# Side-chain changes in a nanobody designed against the ribonuclease P protein

The target is the protein component of ribonuclease P from Bacteroidota: MERPLSAVPDQQFPKRERLTSKKKIEELFKKGSSVYLYPFRLQYLPGPPADDARPEVLFSVSKRYFKRAVDRNLIRRRLREAYRTSRAELLGGVPPAKLPACVAFVYTAKEPLAFDLLKKKLILVWQRMLLQEEPPKSSSK

The starting binder is a 112-residue nanobody: EVQLVESGGGLVQAGGSLRLSCVASGITLSDTLTAWYRQPPGNERDWVATIGGTRTYYADSVKGRFTVSRDNAKNTLYLQMNSLEPEDTATYYCWDLKHLIWGQGTLVTVSS

Predicted starting complex, target first:
């Protein structure tokens, strides 16, 4: 029983939603699709997710830009929280068949960004993925 | 200021039709995912339909009866509801994923 205000590490993020399979991670980065919206590259494989509509998710922060583990862990923790607090909205507005099977949020900024901005950008890059597999422009059809 | 305002709700007999509108200000609807949700009396809010770009998605319970559409010139989202059933009675909400905002809702009552 944890207080809502405490920073809870990866354990509030259920294990079934964590992308941990080395084979699947390799497939994701070798064959997956990408969309970009600063500060994220969203790498994903098409869906539907396995069993009951929840993608497996990975949050990646580069050692190249963040040498200290404490800095990388802070960023990963904020990304997990941004995803967790948006998850119902991200998953609930489309049929499960349109959700990806798995997703990596690759953090591309060279500095930590504020939580509200991270959450806003995370939602936007997810929306870009759902709208098209390439970055959308004003398109007429 | 981003705002979504629903209208068009009311009382309709079963088998009837109704069109809901959601007027957006402060955002451009063609640039975002926008959805209709509904909350039946005493129940949780359920997803109804989504439009994003040129794609539309529907909950199974409304497929074939409801049509979501958008008028870009009026920056307005529509929900055309046909073959209404008493189970469609709910407050209908417009929702925008980009800003995580809801409208105030418009009540639809379907009488038998």
């Amino acid at each position: 029983m944890e207080r809502p205000l405490s920073a809870v590490p990866d354990q509030q993020f259920p294990k079934r939603e964590r992308l941990t399979s080395k084979k699947k991670i390799e497939e994701l980065f070798k064959k997956g699709s990408s969309v970009y919206l600063y500060p994220f590259r969203l790498q994903y494989l098409p869906g539907p997710p396995a069993d009951d509509a929840r993608p497996e998710v990975l949050f990646s922060v580069s050692k190249r830009y963040f040498k200290r583990a404490v800095d990388r862990n802070l960023i990963r923790r904020r990304l997990r929280e941004a995803y967790r607090t948006s998850r119902a909205e991200l998953l609930g507005g489309v049929p499960p068949a349109k959700l990806p099977a798995c997703v990596a949020f690759v953090y591309t900024a060279k500095e930590p960004l504020a939580f509200d901005l991270l959450k806003k950008k995370l939602i936007l890059v997810w929306q870009r993925m759902l709208l098209q597999e390439e970055p959308p422009k004003s398109s007429s059809k | 200021e981003v705002q979504l305002v629903e209208s068009g709700g009311g009382l309709v007999q079963a088998g009837g039709s109704l069109r809901l509108s959601c007027v957006a200000s402060g955002i451009t609807l063609s640039d975002t995912l926008t959805a209709w949700y509904r909350q039946p009396p005493g129940n949780e809010r359920d997803w109804v339909a989504t439009i994003g770009g040129t794609r539309t998605y529907y909950a199974d319970s409304v497929k074939g009866r409801f049509t979501v559409s958008r008028d870009n010139a009026k920056n307005t989202l529509y929900l055309q509801m046909n073959s209404l059933e008493p189970e469609d009675t709910a407050t209908y909400y417009c929702w925008d994923l980009k800003h995580l905002i809801w409208g105030q809702g418009t009540l639809v009552t379907v009488s038998s």

The site comprises target residues in helices (Glu89, Lys98, Ile123, Leu124, Gln127, Leu130, Leu131) and in loops (Gly92 to Pro95, Gln132 to Glu134). Initially, the binder's CDR1 meets Gln127, Leu130 and Leu131, its CDR2 and framework Trp47 meet Gly93, Pro95 and Lys98, and its CDR3 meets Glu89, Ile123, Leu124 and Gln127.

All structures and binding outcomes here are computed predictions; none comes from an assay. Residues are numbered sequentially along each chain, without an antibody numbering scheme. Each trial mutates the binder and is compared with the working design, the best so far.

## 1. Tyr57→Asn

With Tyr57→Asn in CDR2, the binder is predicted to bind far more weakly than the starting design. The tyrosine ring lies against the target's Pro95 and Lys98, whereas the variant has no reliable placement. A short amide probably cannot replace the broad surface an aromatic ring offers to proline and to lysine's hydrocarbon stem.

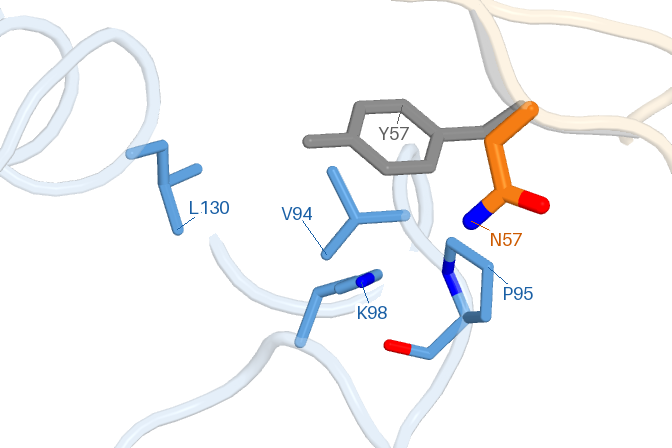
Tyr57→Asn overlaid on the earlier pose near target Pro95 and Lys98, with the old side chain gray, the new one orange and target residues blue. Dashes in these pictures mark polar contacts in a single prediction; the text follows the consensus of the predictions, so the two can differ.

## 2. Trp95→His and Lys98→Tyr

The sequence containing Trp95→His and Lys98→Tyr, both in CDR3, binds much more loosely in the model. The binder's Trp95 rests on target Glu89 and its Lys98 on target Leu124; after mutation, the pose is uncertain. Histidine offers less surface and tyrosine is less flexible, so either could disturb the fit.

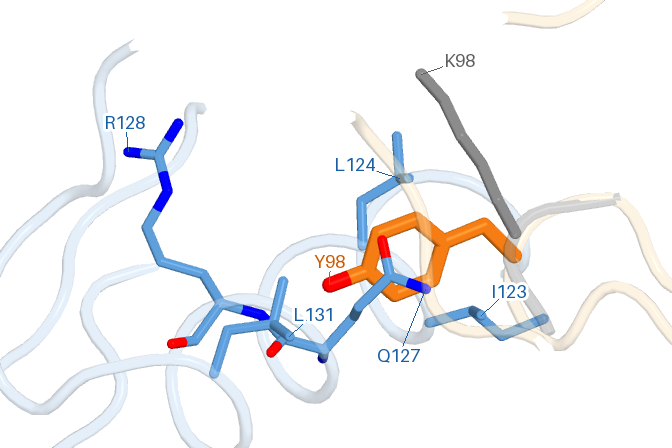
Lys98→Tyr overlaid on the earlier pose near target Leu124 and Gln127.

## 3. Thr54→Arg and Leu97→Phe

Carrying Thr54→Arg in CDR2 and Leu97→Phe in CDR3, the nanobody is expected to be a far weaker binder. Thr54 has no persistent target contact, while Leu97 lies against target Gln127. No dependable complex emerges for the variant. The larger ring may crowd the helix, although the arginine cannot be ruled out.

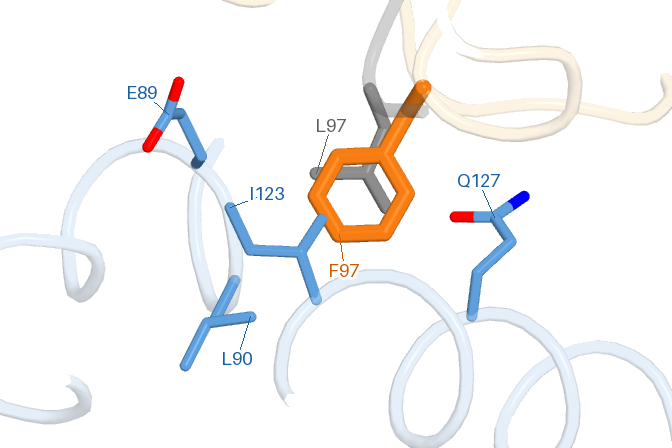
Leu97→Phe among target Glu89, Ile123 and Gln127.

## 4. Thr32→Ser

According to the prediction, the Thr32→Ser variant binds better, and it becomes the working design. In CDR1, threonine hydrogen-bonds to target Gln127, whereas serine only grazes it. These contacts do not explain the gain, though losing a methyl group might let the loop settle differently.

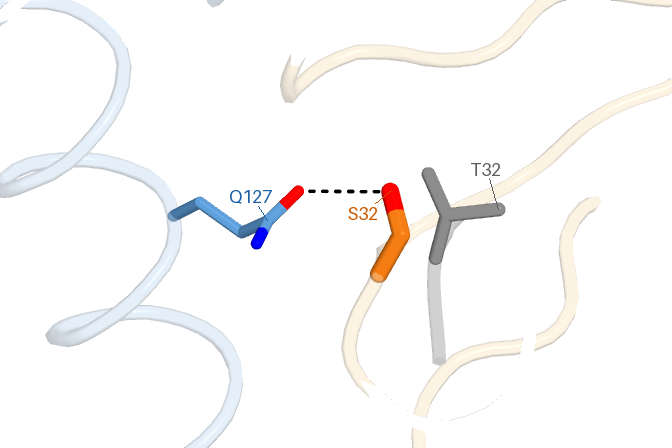
Thr32→Ser beside target Gln127.

## 5. Gly52→Asp

The computed outcome of Gly52→Asp in CDR2 is a large loss of binding. Glycine lightly brushes target Leu131, and the aspartate variant cannot be placed with confidence. A carboxylate is costly to strip of water, which may make it a poor neighbor for this nonpolar residue.

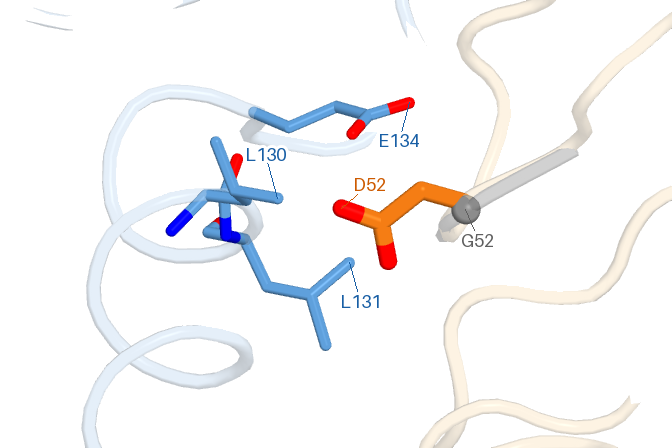
Gly52→Asp overlaid on the earlier pose near target Leu130, Leu131 and Glu134.

## 6. Gly52→Thr and Leu100→Ala

With Gly52→Thr and Leu100→Ala, predicted binding is far weaker than for the working design. Gly52 sits at the edge of target Leu131, and Leu100 in CDR3 covers target Glu89 and Ile123. The variant lacks a trustworthy pose. Branched threonine may be too bulky, alanine may be too short to reach, or both.

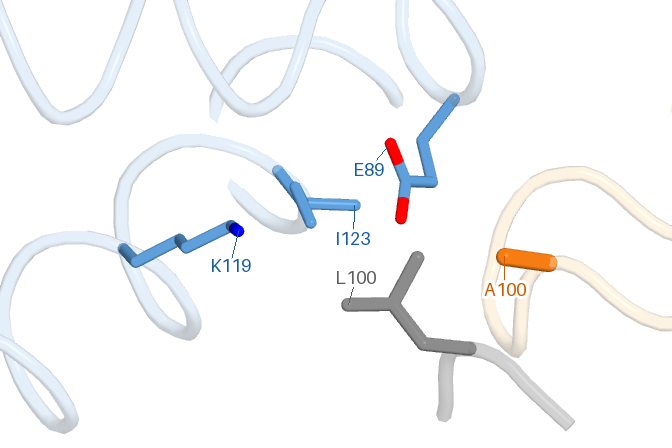
Leu100→Ala near target Glu89 and Ile123.

## 7. Thr54→Lys and Tyr57→Trp

The sequence containing Thr54→Lys and Tyr57→Trp is modelled as binding more tightly, and both mutations are carried forward. Lys54 just reaches target Glu133, where threonine has no steady partner. Trp57 keeps tyrosine's contacts with target Pro95 and Lys98 and adds Val94. Both complementary charge and a broader ring are plausible contributors, and their effects cannot be separated.

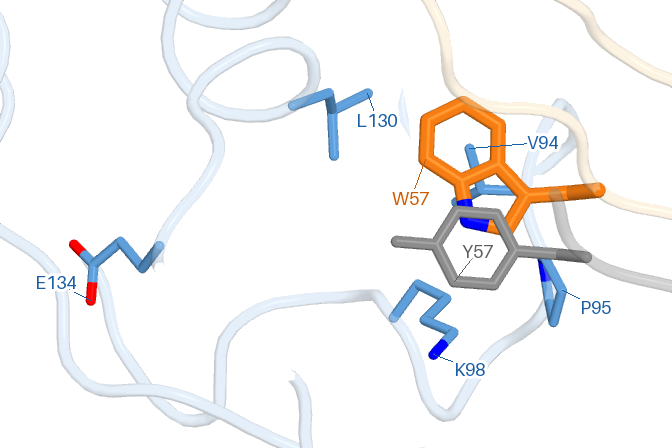
Tyr57→Trp near target Val94, Pro95 and Lys98.

## 8. Leu97→Glu and Leu100→Ala

Carrying Leu97→Glu and Leu100→Ala, the design is predicted to be a much weaker binder. In the working design, Leu97 now spans target Glu89, Ile123 and Gln127, and Leu100 rests on Ile123. The variant's position is unresolved. Glutamate would bring a like charge toward Glu89, while alanine would remove nonpolar cover from Ile123.

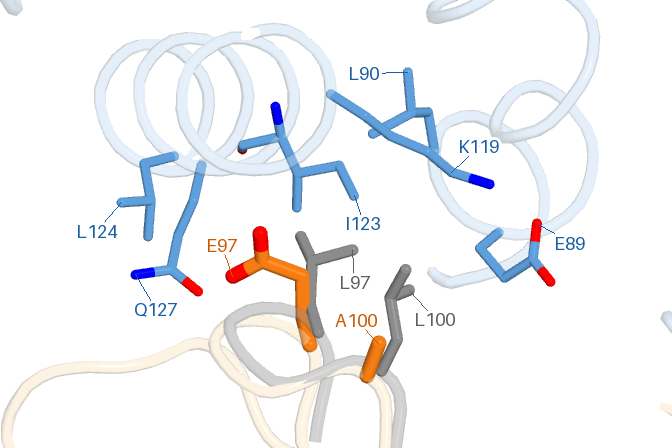
Leu97→Glu and Leu100→Ala overlaid on the earlier pose near target Glu89, Ile123 and Gln127.

## 9. Trp95→Asn and Leu100→Tyr

According to the prediction, the variant with Trp95→Asn and Leu100→Tyr binds worse. Asn95 loses tryptophan's contact with target Glu89, and Tyr100 lies on Ala88 and Glu89 instead of Ile123. Elsewhere, the backbones of binder Asp31 and Leu33 lose their hydrogen bonds to target Gln127, and Trp47 leaves target Gly92. Changes in CDR3 thus appear to shift the wider interface.

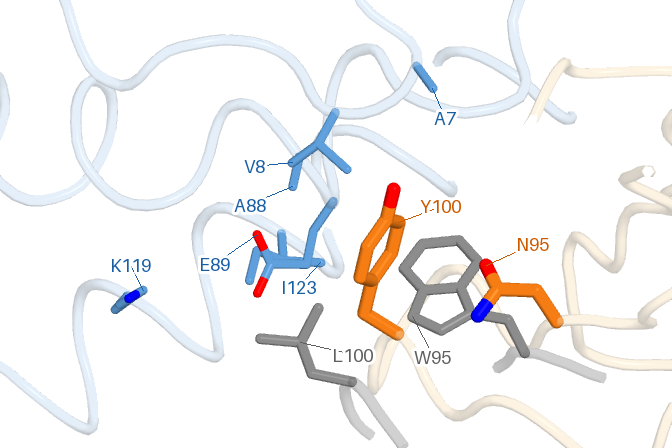
Trp95→Asn and Leu100→Tyr near target Ala88, Glu89 and Ile123.

## 10. Leu100→His

The modelled outcome of Leu100→His is a loss of binding. Histidine keeps leucine's contact with target Ile123 and also lies against Glu89 and hydrogen-bonds to it, while binder Trp47 loses touch with target Gly92. An added hydrogen bond is therefore no guarantee of improvement; a polar ring may simply suit Ile123 less well than leucine does.

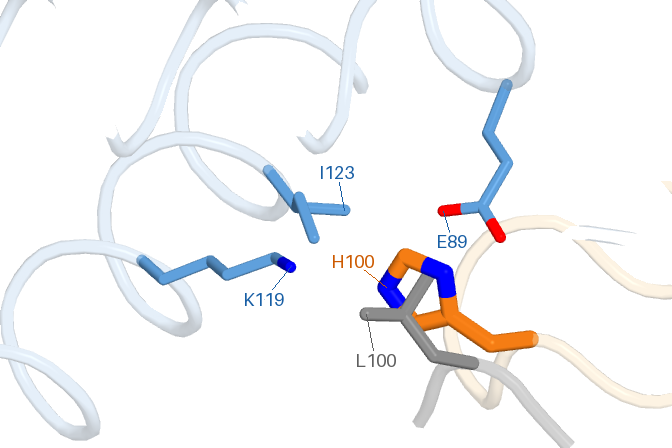
Leu100→His near target Glu89 and Ile123.

## 11. Leu33→Ile and Trp95→Leu

With Leu33→Ile in CDR1 and Trp95→Leu in CDR3, the binder is expected to bind more weakly. Ile33 retains contact with target Gln127, Leu130 and Leu131, but the backbone hydrogen bonds from binder positions 31 and 33 to Gln127 disappear. Leu95 no longer holds target Glu89, and Leu97 slips off target Ile123. Branching near the CDR1 backbone or the missing indole could be responsible.

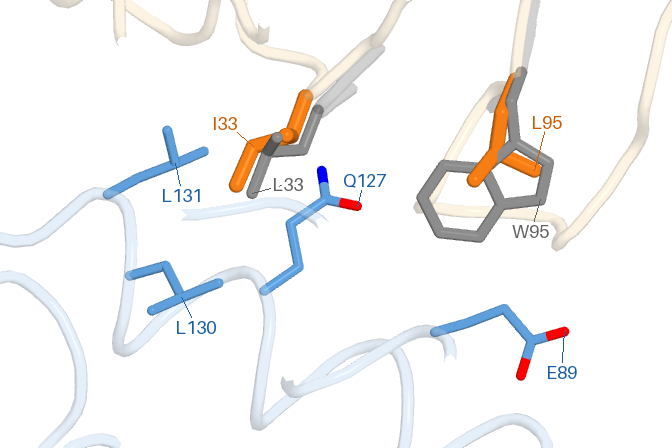
Leu33→Ile and Trp95→Leu with target Glu89, Gln127, Leu130 and Leu131.

## 12. Arg55→Ile and Lys98→Trp

The sequence containing Arg55→Ile and Lys98→Trp binds far more loosely in the prediction, with no convincing pose. Arg55 in CDR2 hydrogen-bonds to the backbone of target Gln132, though it sits near the like-charged target Lys98. Isoleucine removes that charge, but its side chain cannot hydrogen-bond. Tryptophan may also fit poorly where the binder's own Lys98 lies along target Leu124.

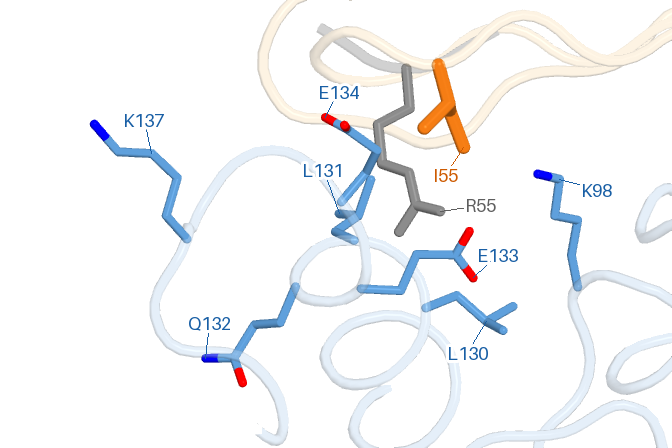
Arg55→Ile near target Lys98 and Gln132.

## 13. Thr50→Asp

Carrying Thr50→Asp in CDR2, the nanobody is computed to be a far weaker binder. Threonine hydrogen-bonds to the backbone of target Gly93, and the variant finds no reliable arrangement. A hydroxyl can both donate and accept hydrogen bonds, whereas a carboxylate only accepts and would probably be partly buried here.

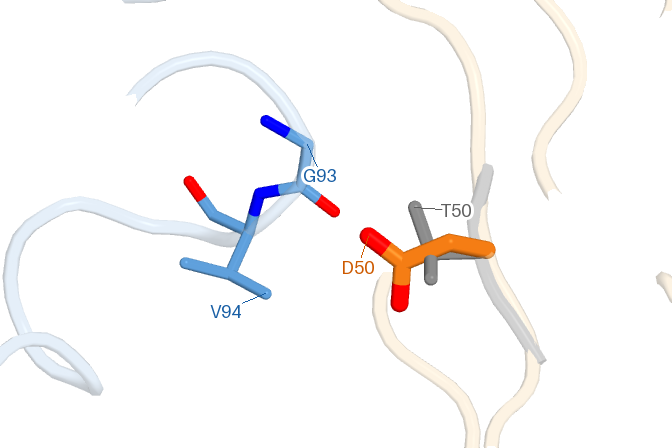
Thr50→Asp overlaid on the earlier pose beside target Gly93 and Val94.

## 14. Leu33→Ile and Thr50→Arg

According to the prediction, the variant with Leu33→Ile and Thr50→Arg binds far worse. Leu33 engages target Gln127, Leu130 and Leu131, and Thr50 holds target Gly93, but the variant is too uncertainly placed to assign contacts. Because Ile33 permits a pose in trial 11, crowding by the long, charged arginine is the likelier cause, though it is not tested alone.

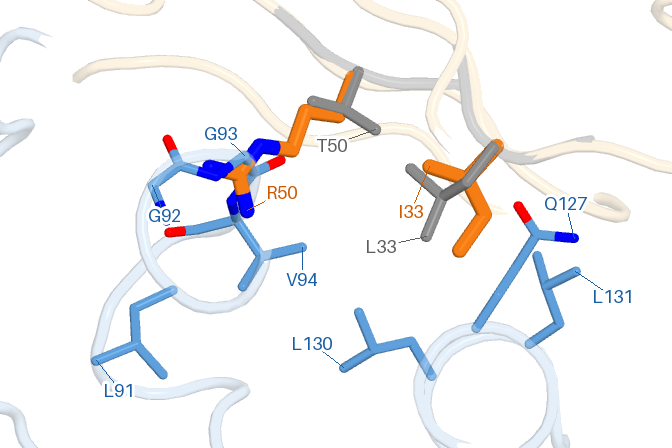
Leu33→Ile and Thr50→Arg overlaid on the earlier pose near target Gly93, Gln127 and Leu130.

## 15. Gly52→Ala and Arg55→Asn

The predicted outcome of Gly52→Ala and Arg55→Asn is a large improvement, and both mutations are kept. Ala52 lightly touches target Leu130 as well as Leu131. Asn55 preserves the hydrogen bond to the Gln132 backbone, adds another to the Leu130 backbone, and removes the positive charge near target Lys98. Binder Trp57 gains contact with Leu130, while Trp47 gives up target Gly92 and Val94. Relieved repulsion and a closer fit may both contribute.

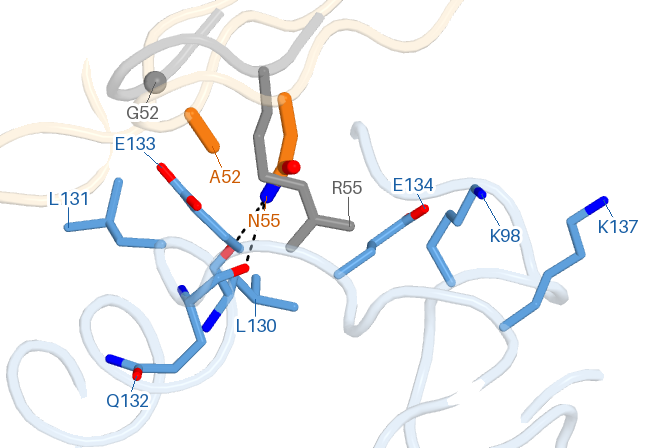
Gly52→Ala and Arg55→Asn near target Lys98, Leu130, Leu131 and Gln132.

## The final design

The best design overall carries Thr32→Ser, Gly52→Ala, Thr54→Lys, Arg55→Asn and Tyr57→Trp. It is predicted to bind far better than the start, through a confidently modelled interface.

Its sequence is: EVQLVESGGGLVQAGGSLRLSCVASGITLSDSLTAWYRQPPGNERDWVATIAGKNTWYADSVKGRFTVSRDNAKNTLYLQMNSLEPEDTATYYCWDLKHLIWGQGTLVTVSS

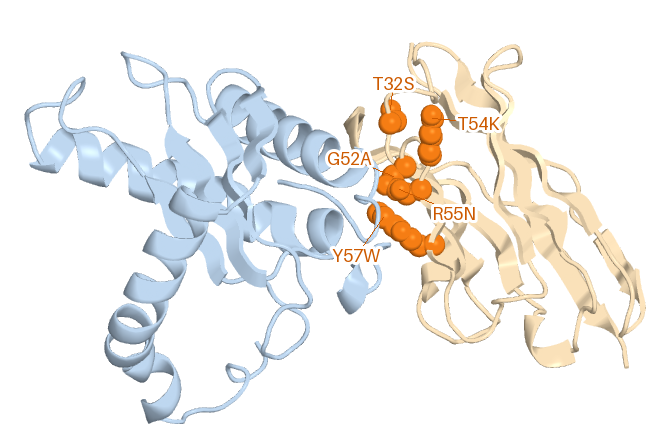
The final complex, with the target pale blue, the binder pale orange and side chains that differ from the start as orange spheres.

## What this target wants from a binder

In CDR2, the predictions favor a large aromatic residue at position 57, spread over target Val94, Pro95, Lys98 and Leu130. They also favor a neutral hydrogen-bonding residue at 55, a small nonpolar one at 52, and lysine at 54, which finally forms a salt bridge with target Glu133. These preferences rest partly on paired mutations.

Backbone hydrogen bonds appear to anchor the interface. Binder Tyr37, Trp47 and Thr50 bond to the backbone of target Gly93, while the backbones of binder Asp31, Leu33 and Lys98 bond to target Gln127. In CDR1, serine is preferred to threonine at 32, and Leu33 supplies nonpolar contact with target Leu130.

In CDR3, the predictions favor retaining Trp95, Leu97, Lys98 and Leu100 against target Glu89, Ile123 and Leu124. Every variant altering them fares worse, although only position 100 is changed alone. The clearest things to avoid are aspartate at 50 or 52, a small polar residue at 57 and histidine at 100, with more tentative warnings against arginine at 50 and aromatic rings at binder position 98.